# Shaping a nanobody interface against GlpE

The target was the thiosulfate sulfurtransferase GlpE from Alteromonadaceae: MTQFQHIDVEQTKKMVETQTAVVVDIRDEASFCAGHIPGSLHFHNRSMQDFLQEYDEDMPLIVTCYHGISSQPAAQYFTEQGYTTVYSMDGGFTHWQTMYPEMVAQGE

The starting binder was a 122-residue nanobody: QVQLQESGGGLVQAGGSLRLSCAASGTIYNLGLSGWYRQAPGKEREFVATIRGRRRIKYADSVKGRFTISRDNAKNTVYLQMNSLKPEDTAVYYCAVPGTVRPVSDERFDYWGQGTQVTVSS

The predicted pose of the binder on its target:
């Protein structure tokens, strides 16, 4: 039985800067375009089948929502699809933006 | 910082077998993609095999059916089992991994081993 892990914004920043995990943002399109972690993939209305074809199961994933709550069941969903290293980011994008406002990308 | 160390090369008669190993060390060494390449004297380095995830395996046509790539994530090691070896397989064999996460369509490698010599005599 596999489980997702929790990760805080500080450790997420380290993995983003070293490009050792993929951030998966599950917020709506308007929120994503208004601001997101640089390099984030927007996973909203996307086929999991298409995602698995593009990103293999060994890639570490950091699932991000607004506040770190809905990203937990989403992270578990990715784990059940076969991803071996999945995190839910505590505090969500709201906390990220507060701590690292300089590390926010806009647009698609 | 990833370091790769190939081993298992040597001199073998045509028709024989060798198993190459590539041990990886460092902070992040395997992000779902590993590959084997080879270079014969006076030739360009050529693709031999890649493995990505659990089931995405590619082989060069010249080695299909004779070579098998595999990976043991617990040992941070990638293997190349080479059977039915031919003199044309004589080369230095290099393993490679990416240094960062990448989509499946991006098969660039940042880290390469020093190579291990495989010599196949007739």
């Amino acid at each position: 039985m596999t489980q997702f892990q929790h990760i805080d914004v500080e450790q997420t920043k380290k993995m983003v800067e070293t490009q050792t995990a993929v951030v998966v943002d599950i917020r709506d399109e308007a929120s994503f375009c208004a601001g997101h972690i640089p390099g984030s993939l927007h996973f909203h209305n996307r086929s999991m089948q298409d995602f698995l074809q593009e990103y293999d199961e060994d890639m570490p994933l950091i699932v991000t929502c607004y506040h770190g709550i809905s990203s937990q069941p989403a992270a578990q969903y990715f784990t059940e699809q076969g991803y071996t290293t999945v995190y839910s980011m505590d505090g969500g994008f709201t906390h990220w933006q507060t701590m690292y406002p300089e590390m926010v990308a806009q647009g698609e | 910082q990833v370091q790769l160390q190939e081993s298992g090369g040597g001199l073998v008669q045509a028709g024989g077998s060798l198993r190459l190993s590539c041990a990886a060390s460092g902070t992040i060494y395997n992000l779902g993609l590993s590959g084997w390449y080879r270079q014969a004297p006076g030739k360009e380095r050529e693709f031999v095999a890649t493995i990505r995830g659990r089931r995405r395996i590619k082989y060069a046509d010249s080695v299909k059916g004779r070579f098998t790539i595999s990976r043991d994530n617990a040992k941070n090691t990638v293997y190349l089992q080479m059977n039915s070896l031919k003199p044309e397989d004589t080369a230095v064999y290099y393993c490679a991994v990416p240094g960062t996460v990448r989509p499946v369509s991006d098969e660039r490698f940042d880290y390469w081993g020093q190579g291990t010599q495989v010599t196949v005599s007739s």

The site combined target T18 to V22 with an acidic stretch from Q53 to P60, with L41 and T84 also nearby. Initially, the nanobody's CDR2 arginines and framework R71 faced the acidic stretch, CDR1 touched target T20, and CDR3 spanned both segments. Numbering is sequential along each chain, not an antibody scheme, and all mutations are in the binder. Every structure and binding effect here was predicted by computation, not measured at the bench.

## CDR3 beside target E54, and CDR1

The first design carried P103R, replacing a CDR3 proline that rested against target E54 and Y55. It was a keeper, predicted to bind better, and became the working design. The arginine kept both contacts and added a salt bridge to target E54, while binder R56 gained one to target E57. Positive charge probably suited this acidic edge.

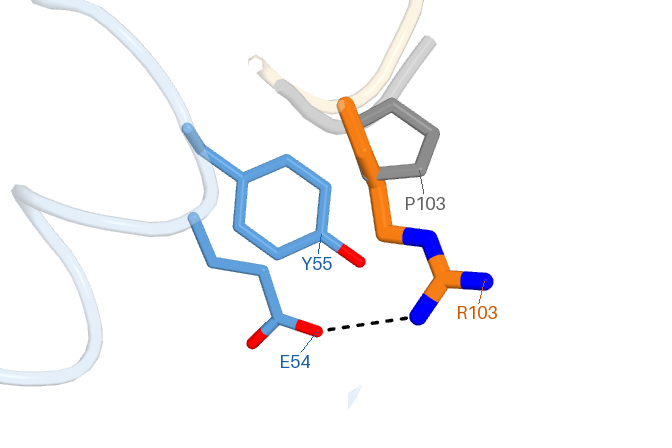
P103R beside target E54 and Y55, with the old side chain gray, the new one orange and target residues blue. Each close-up shows one of several predicted models, with close polar atoms joined by dashes; the description keeps to bonds found in a majority of the models.

Next came G32S/V104D. In CDR1, G32 grazed target D56 and D58; in CDR3, V104 lay against target E54, Y55 and D56, sharing a backbone hydrogen bond with E54. The predicted effect on affinity was severely detrimental, and no reliable complex emerged. An aspartate among acids may have been repelled, though the serine could also have contributed.

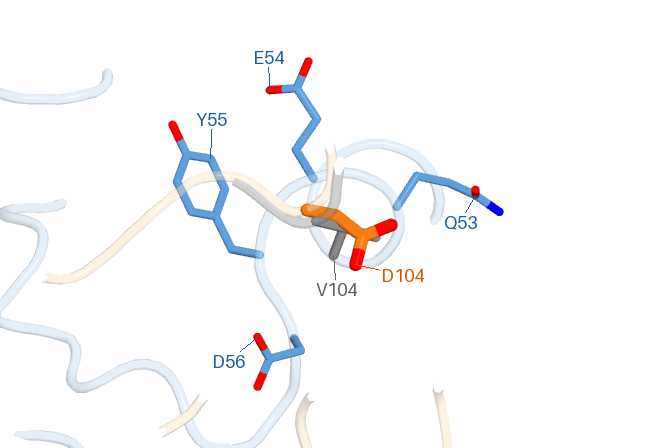
V104D with target Q53, E54, Y55 and D56.

I28L/R103H changed a CDR1 isoleucine touching target T20 and the arginine engaging target E54 and Y55. The modelled grip loosened greatly, leaving no trustworthy pose. A mostly neutral histidine would be a poor salt-bridge partner, but its effect could not be separated from the leucine's.

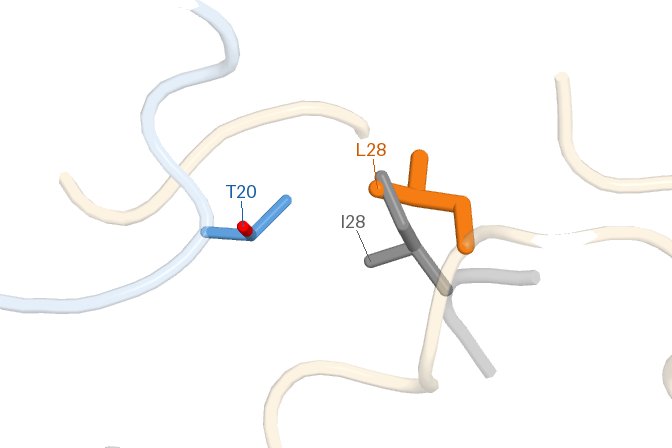
I28L beside target T20.

## CDR1 and CDR3 around the site

Y29S/L33R replaced two CDR1 residues that had no persistent contact with the target. The predicted interaction was strengthened, and both mutations were carried forward. Neither new side chain settled on the target. Binder I28 actually left target T20, and binder R56 lost its links to target E57 and the L52 backbone, so the contacts did not explain the gain.

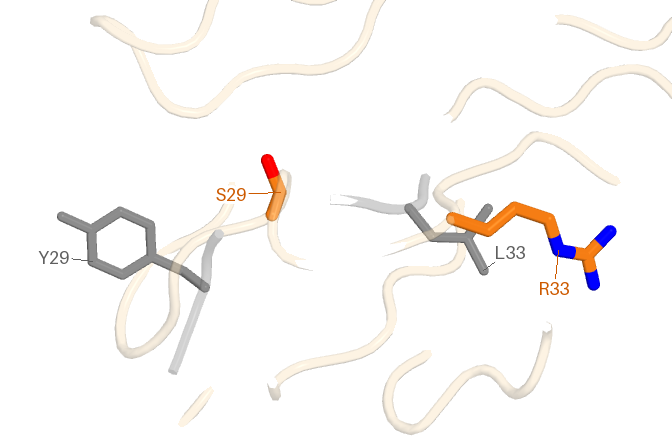
Y29S/L33R, with the old binder laid onto the new pose and no target residue close enough to draw.

In N30R/G99T, the original asparagine brushed target D58 and M59, and the glycine brushed target T18 and T20. Computed engagement waned sharply, with no convincing placement of the binder. Perhaps CDR3 needed glycine's flexibility, or the arginine was too large despite its complementary charge.

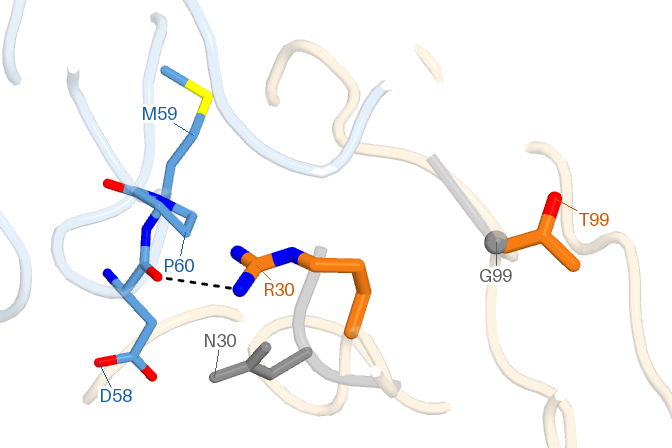
N30R/G99T with target D58, M59 and P60.

V104Y put an aromatic ring in place of the valine that lay against target E54 and hydrogen-bonded to its backbone. This was one to drop, predicted to bind far worse. Tyrosine retained both interactions, leaving the loss unexplained by contacts, although a compact side chain may have suited the loop better.

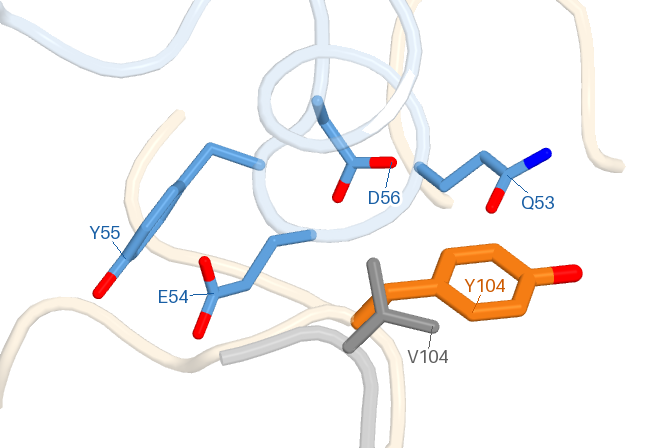
V104Y with target Q53, E54, Y55 and D56.

T100L exchanged the CDR3 threonine nestled against target Q19. The expected effect on affinity was strongly detrimental, and the binder found no dependable pose. Leucine is longer and lacks both the hydroxyl and the beta branch, any of which might have disturbed a close fit.

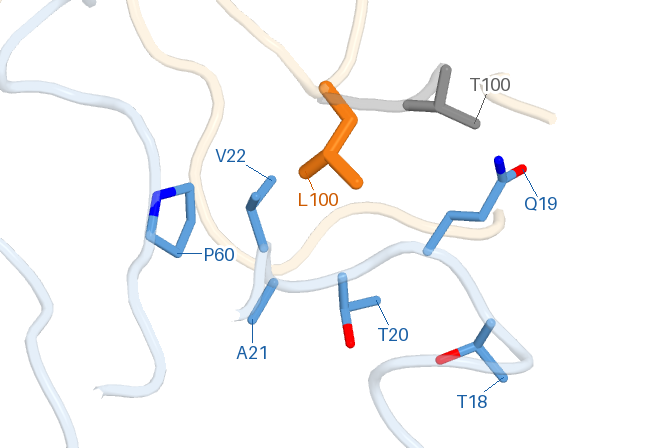
T100L with target T18 through V22 and P60.

V101W/R103I altered two more CDR3 residues. V101 sat against target T20, A21, V22 and M59, with a backbone hydrogen bond to Q19, while R103 at this stage leaned on target Y55. The predicted grip slackened drastically, and no credible complex formed. Tryptophan plausibly overfilled the valine's niche, though losing the arginine may have mattered too.

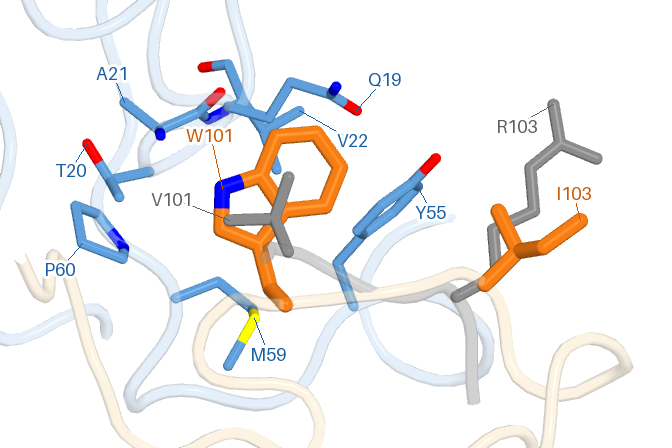
V101W/R103I laid onto the earlier design's pose, with target Q19 through V22, Y55, M59 and P60.

R52K/G99S changed the CDR2 arginine that lay against target D56 in a salt bridge, and the glycine skimming target T18 and T20. The modelled interaction was greatly weakened, with the pose left uncertain. Lysine keeps the charge but lacks arginine's flat hydrogen-bonding group, and serine restricts the backbone more than glycine; either could have been responsible.

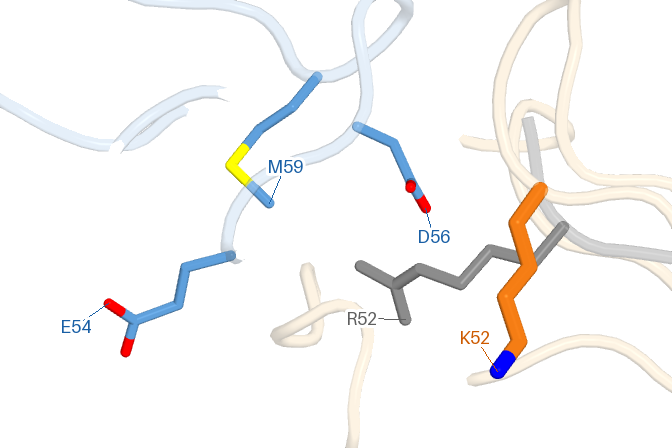
R52K with target E54, D56 and M59.

L31W enlarged a CDR1 leucine seated on target T20 and P60. Predicted engagement fell steeply. Tryptophan made no lasting contact, and new packing of binder S29 on target T20 and binder V104 on target Y55 did not compensate. The ring was probably too large for the leucine's seat.

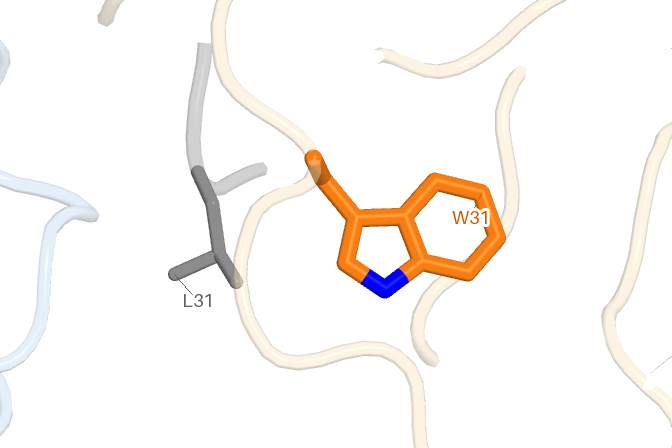
L31W, with the old binder laid onto the new pose and no target residue near enough to draw.

R102K shortened a CDR3 arginine that only glanced off target E54 and M59. The variant was a keeper, expected to bind better, and became the working design. Lysine merely brushed target M59, so no new contact accounted for the improvement.

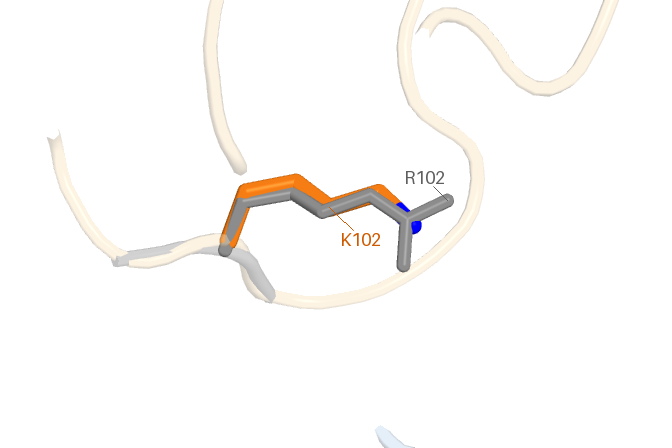
R102K, with no target residue close enough to draw.

## CDR2 and the acidic loop

R54H/I57T changed two CDR2 residues. By now R54 was hydrogen-bonded to the backbone of target G82, while I57 had no stable target contact. The predicted effect on affinity was beneficial, and both mutations joined the working design. H54 lay against target E57, hydrogen-bonding to it through backbone and side chain. Binder R56 regained its salt bridge to target E57, and binder V104 its contact with target Y55. The shorter histidine may have seated the loop better, although I57T could share the credit.

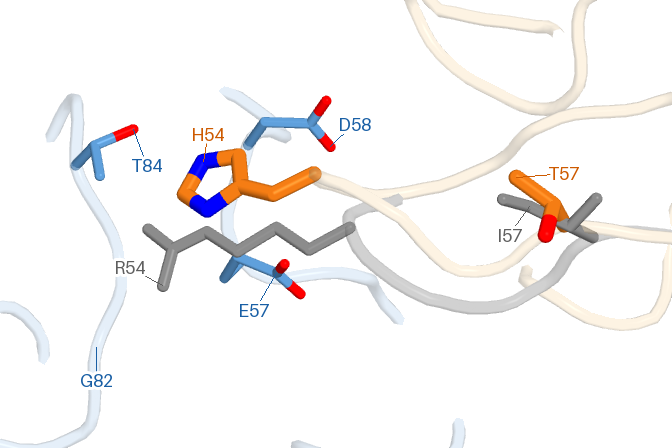
R54H/I57T with target E57, D58, G82 and T84.

N30R/R52T replaced the asparagine at the fringe of target D58 and M59, and the arginine paired with target D56. The computed grip loosened severely, and no pose could be trusted. Threonine could not supply that salt bridge, but N30R had already appeared in a much poorer design, so the cause remained ambiguous.

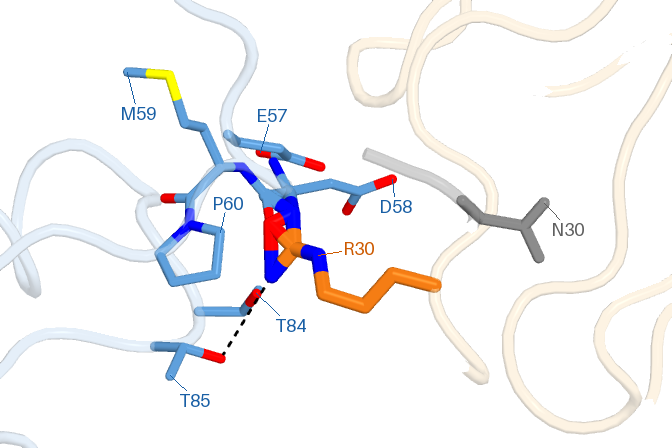
N30R with target E57 through P60, T84 and T85.

In G32M/R56F, the glycine had lightly touched target M59, and the arginine had formed salt bridges with target D56 and E57. The predicted interaction was much weakened, without a reliable binding mode. Removing a positive charge beside these acids was a likely cost, as was fitting methionine into a glycine's space.

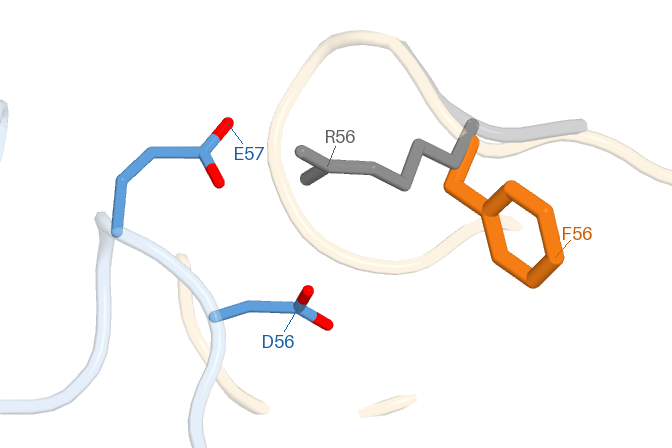
R56F laid onto the earlier design's pose, with target D56 and E57.

## The contacts at target Q19 and D56

T100Q/K102I changed the threonine resting on target Q19 and the lysine now grazing target Y55 and M59. Modelled engagement waned dramatically, and the binder had no well-defined position. Glutamine may have been too long, or isoleucine may have reshaped CDR3.

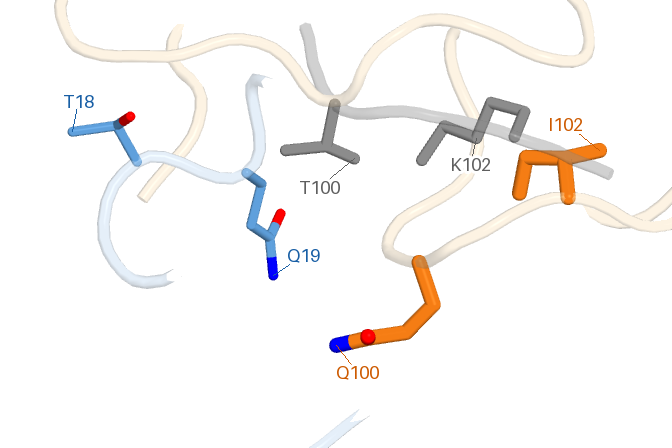
T100Q/K102I with target T18 and Q19.

T100G removed the side chain lying against target Q19 altogether. It was a variant to drop, with far worse predicted binding. Glycine scarcely reached target Q19, binder H54 lost a hydrogen bond to target E57, and binder V104 left target Y55. Binder R103 gained packing on target E54 and a hydrogen bond to Y55, without rescuing the design. Together with T100L, this suggested that threonine's particular size and shape mattered.

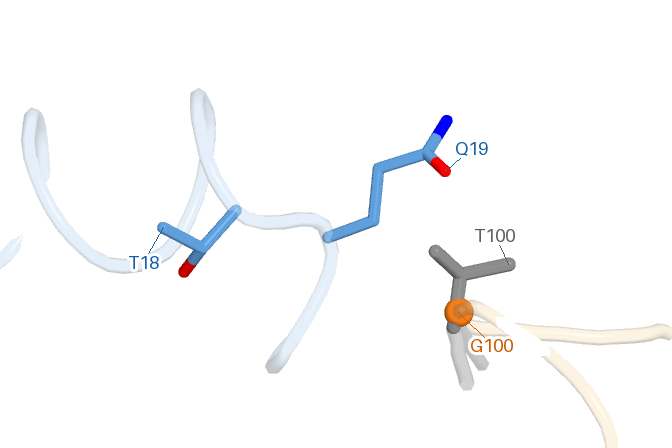
T100G with target T18 and Q19.

G32M/G53Y replaced two glycines: G32 skimmed target M59, and the backbone of G53 hydrogen-bonded to target D56. The computed effect on affinity was heavily detrimental, and no convincing complex resulted. Added bulk at either position could have distorted a loop or held it off the target.

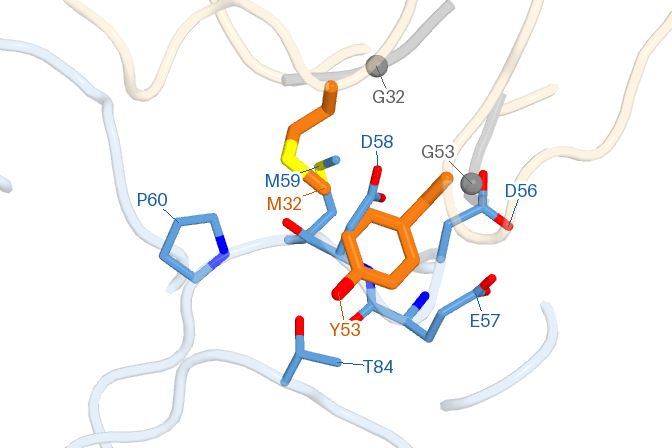
G32M/G53Y laid onto the earlier design's pose, with target D56 through P60 and T84.

R56L/T100L substituted leucines for the arginine bridging target D56 and E57 and the threonine on target Q19. The predicted grip loosened greatly, again with no dependable pose. T100L had done as much alone, so this said little about R56L.

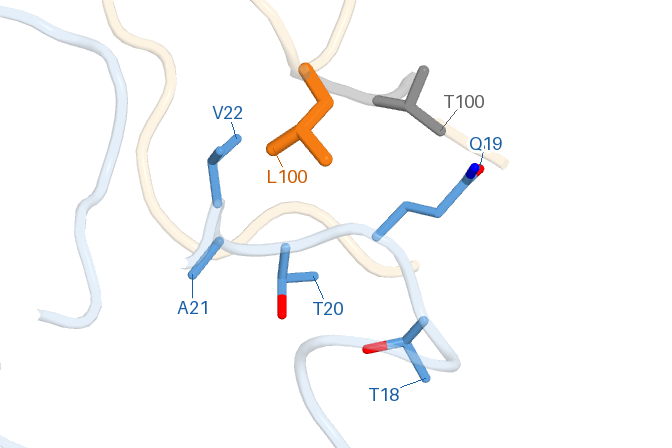
T100L with target T18 through V22.

R52H/R56S replaced the arginine salt-bridged to target D56 and the one bridging both target D56 and E57. The modelled interaction was weakened. H52 still lay against target D56 and hydrogen-bonded to it, whereas S56 held no steady contact. A hydrogen bond was apparently an incomplete substitute for the lost charge pairs.

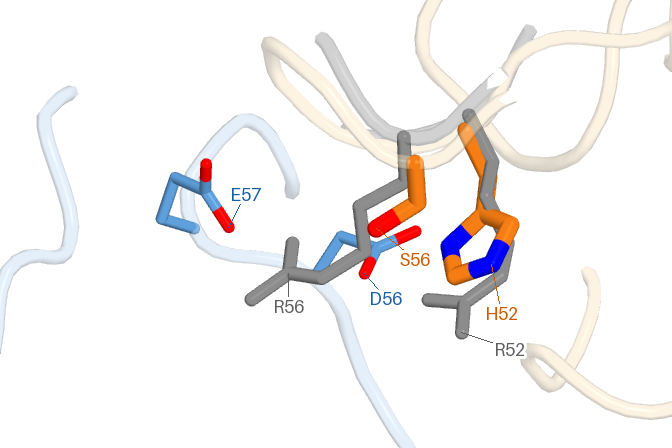
R52H/R56S with target D56 and E57.

## The whole interface

The best design carried Y29S/L33R/R54H/I57T/R102K/P103R. It was predicted to bind far better than the start, with a confidently modelled interface.

Its sequence was: QVQLQESGGGLVQAGGSLRLSCAASGTISNLGRSGWYRQAPGKEREFVATIRGHRRTKYADSVKGRFTISRDNAKNTVYLQMNSLKPEDTAVYYCAVPGTVKRVSDERFDYWGQGTQVTVSS

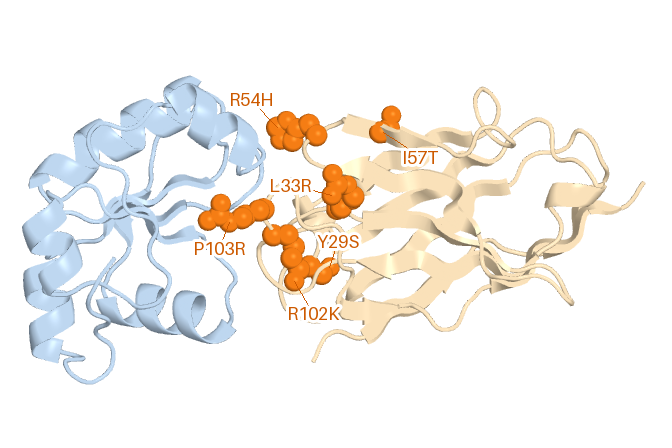
The final complex, with the target pale blue, the binder pale orange and side chains that differ from the start as orange spheres.

Along the acidic stretch, the predictions favored well-placed positive charge: binder R52 on target D56, binder R56 on target D56 and E57, and binder R103 on target E54. Hydrogen bonds completed this face, from binder G53 to target D56 and binder H54 to target E57. Framework R71 and N73 held target D58, though neither was varied. Arginine was not always preferred, since lysine did better at binder position 102.

Elsewhere, the predictions favored modestly sized side chains. Binder L31 sat on target T20 and P60, binder T100 on target Q19, binder V101 among target T20, A21, V22 and M59, and binder V104 on target E54 and Y55. Both valines also made backbone hydrogen bonds to the target.

The clearest things to avoid, each predicted from a single mutation, were tryptophan at binder position 31, tyrosine at 104, and leucine or glycine at 100. Paired mutations argued more tentatively against enlarging binder G32, G53, G99 or V101, placing arginine at 30 or an acid at 104, and giving up the arginines at 52, 56 and 103.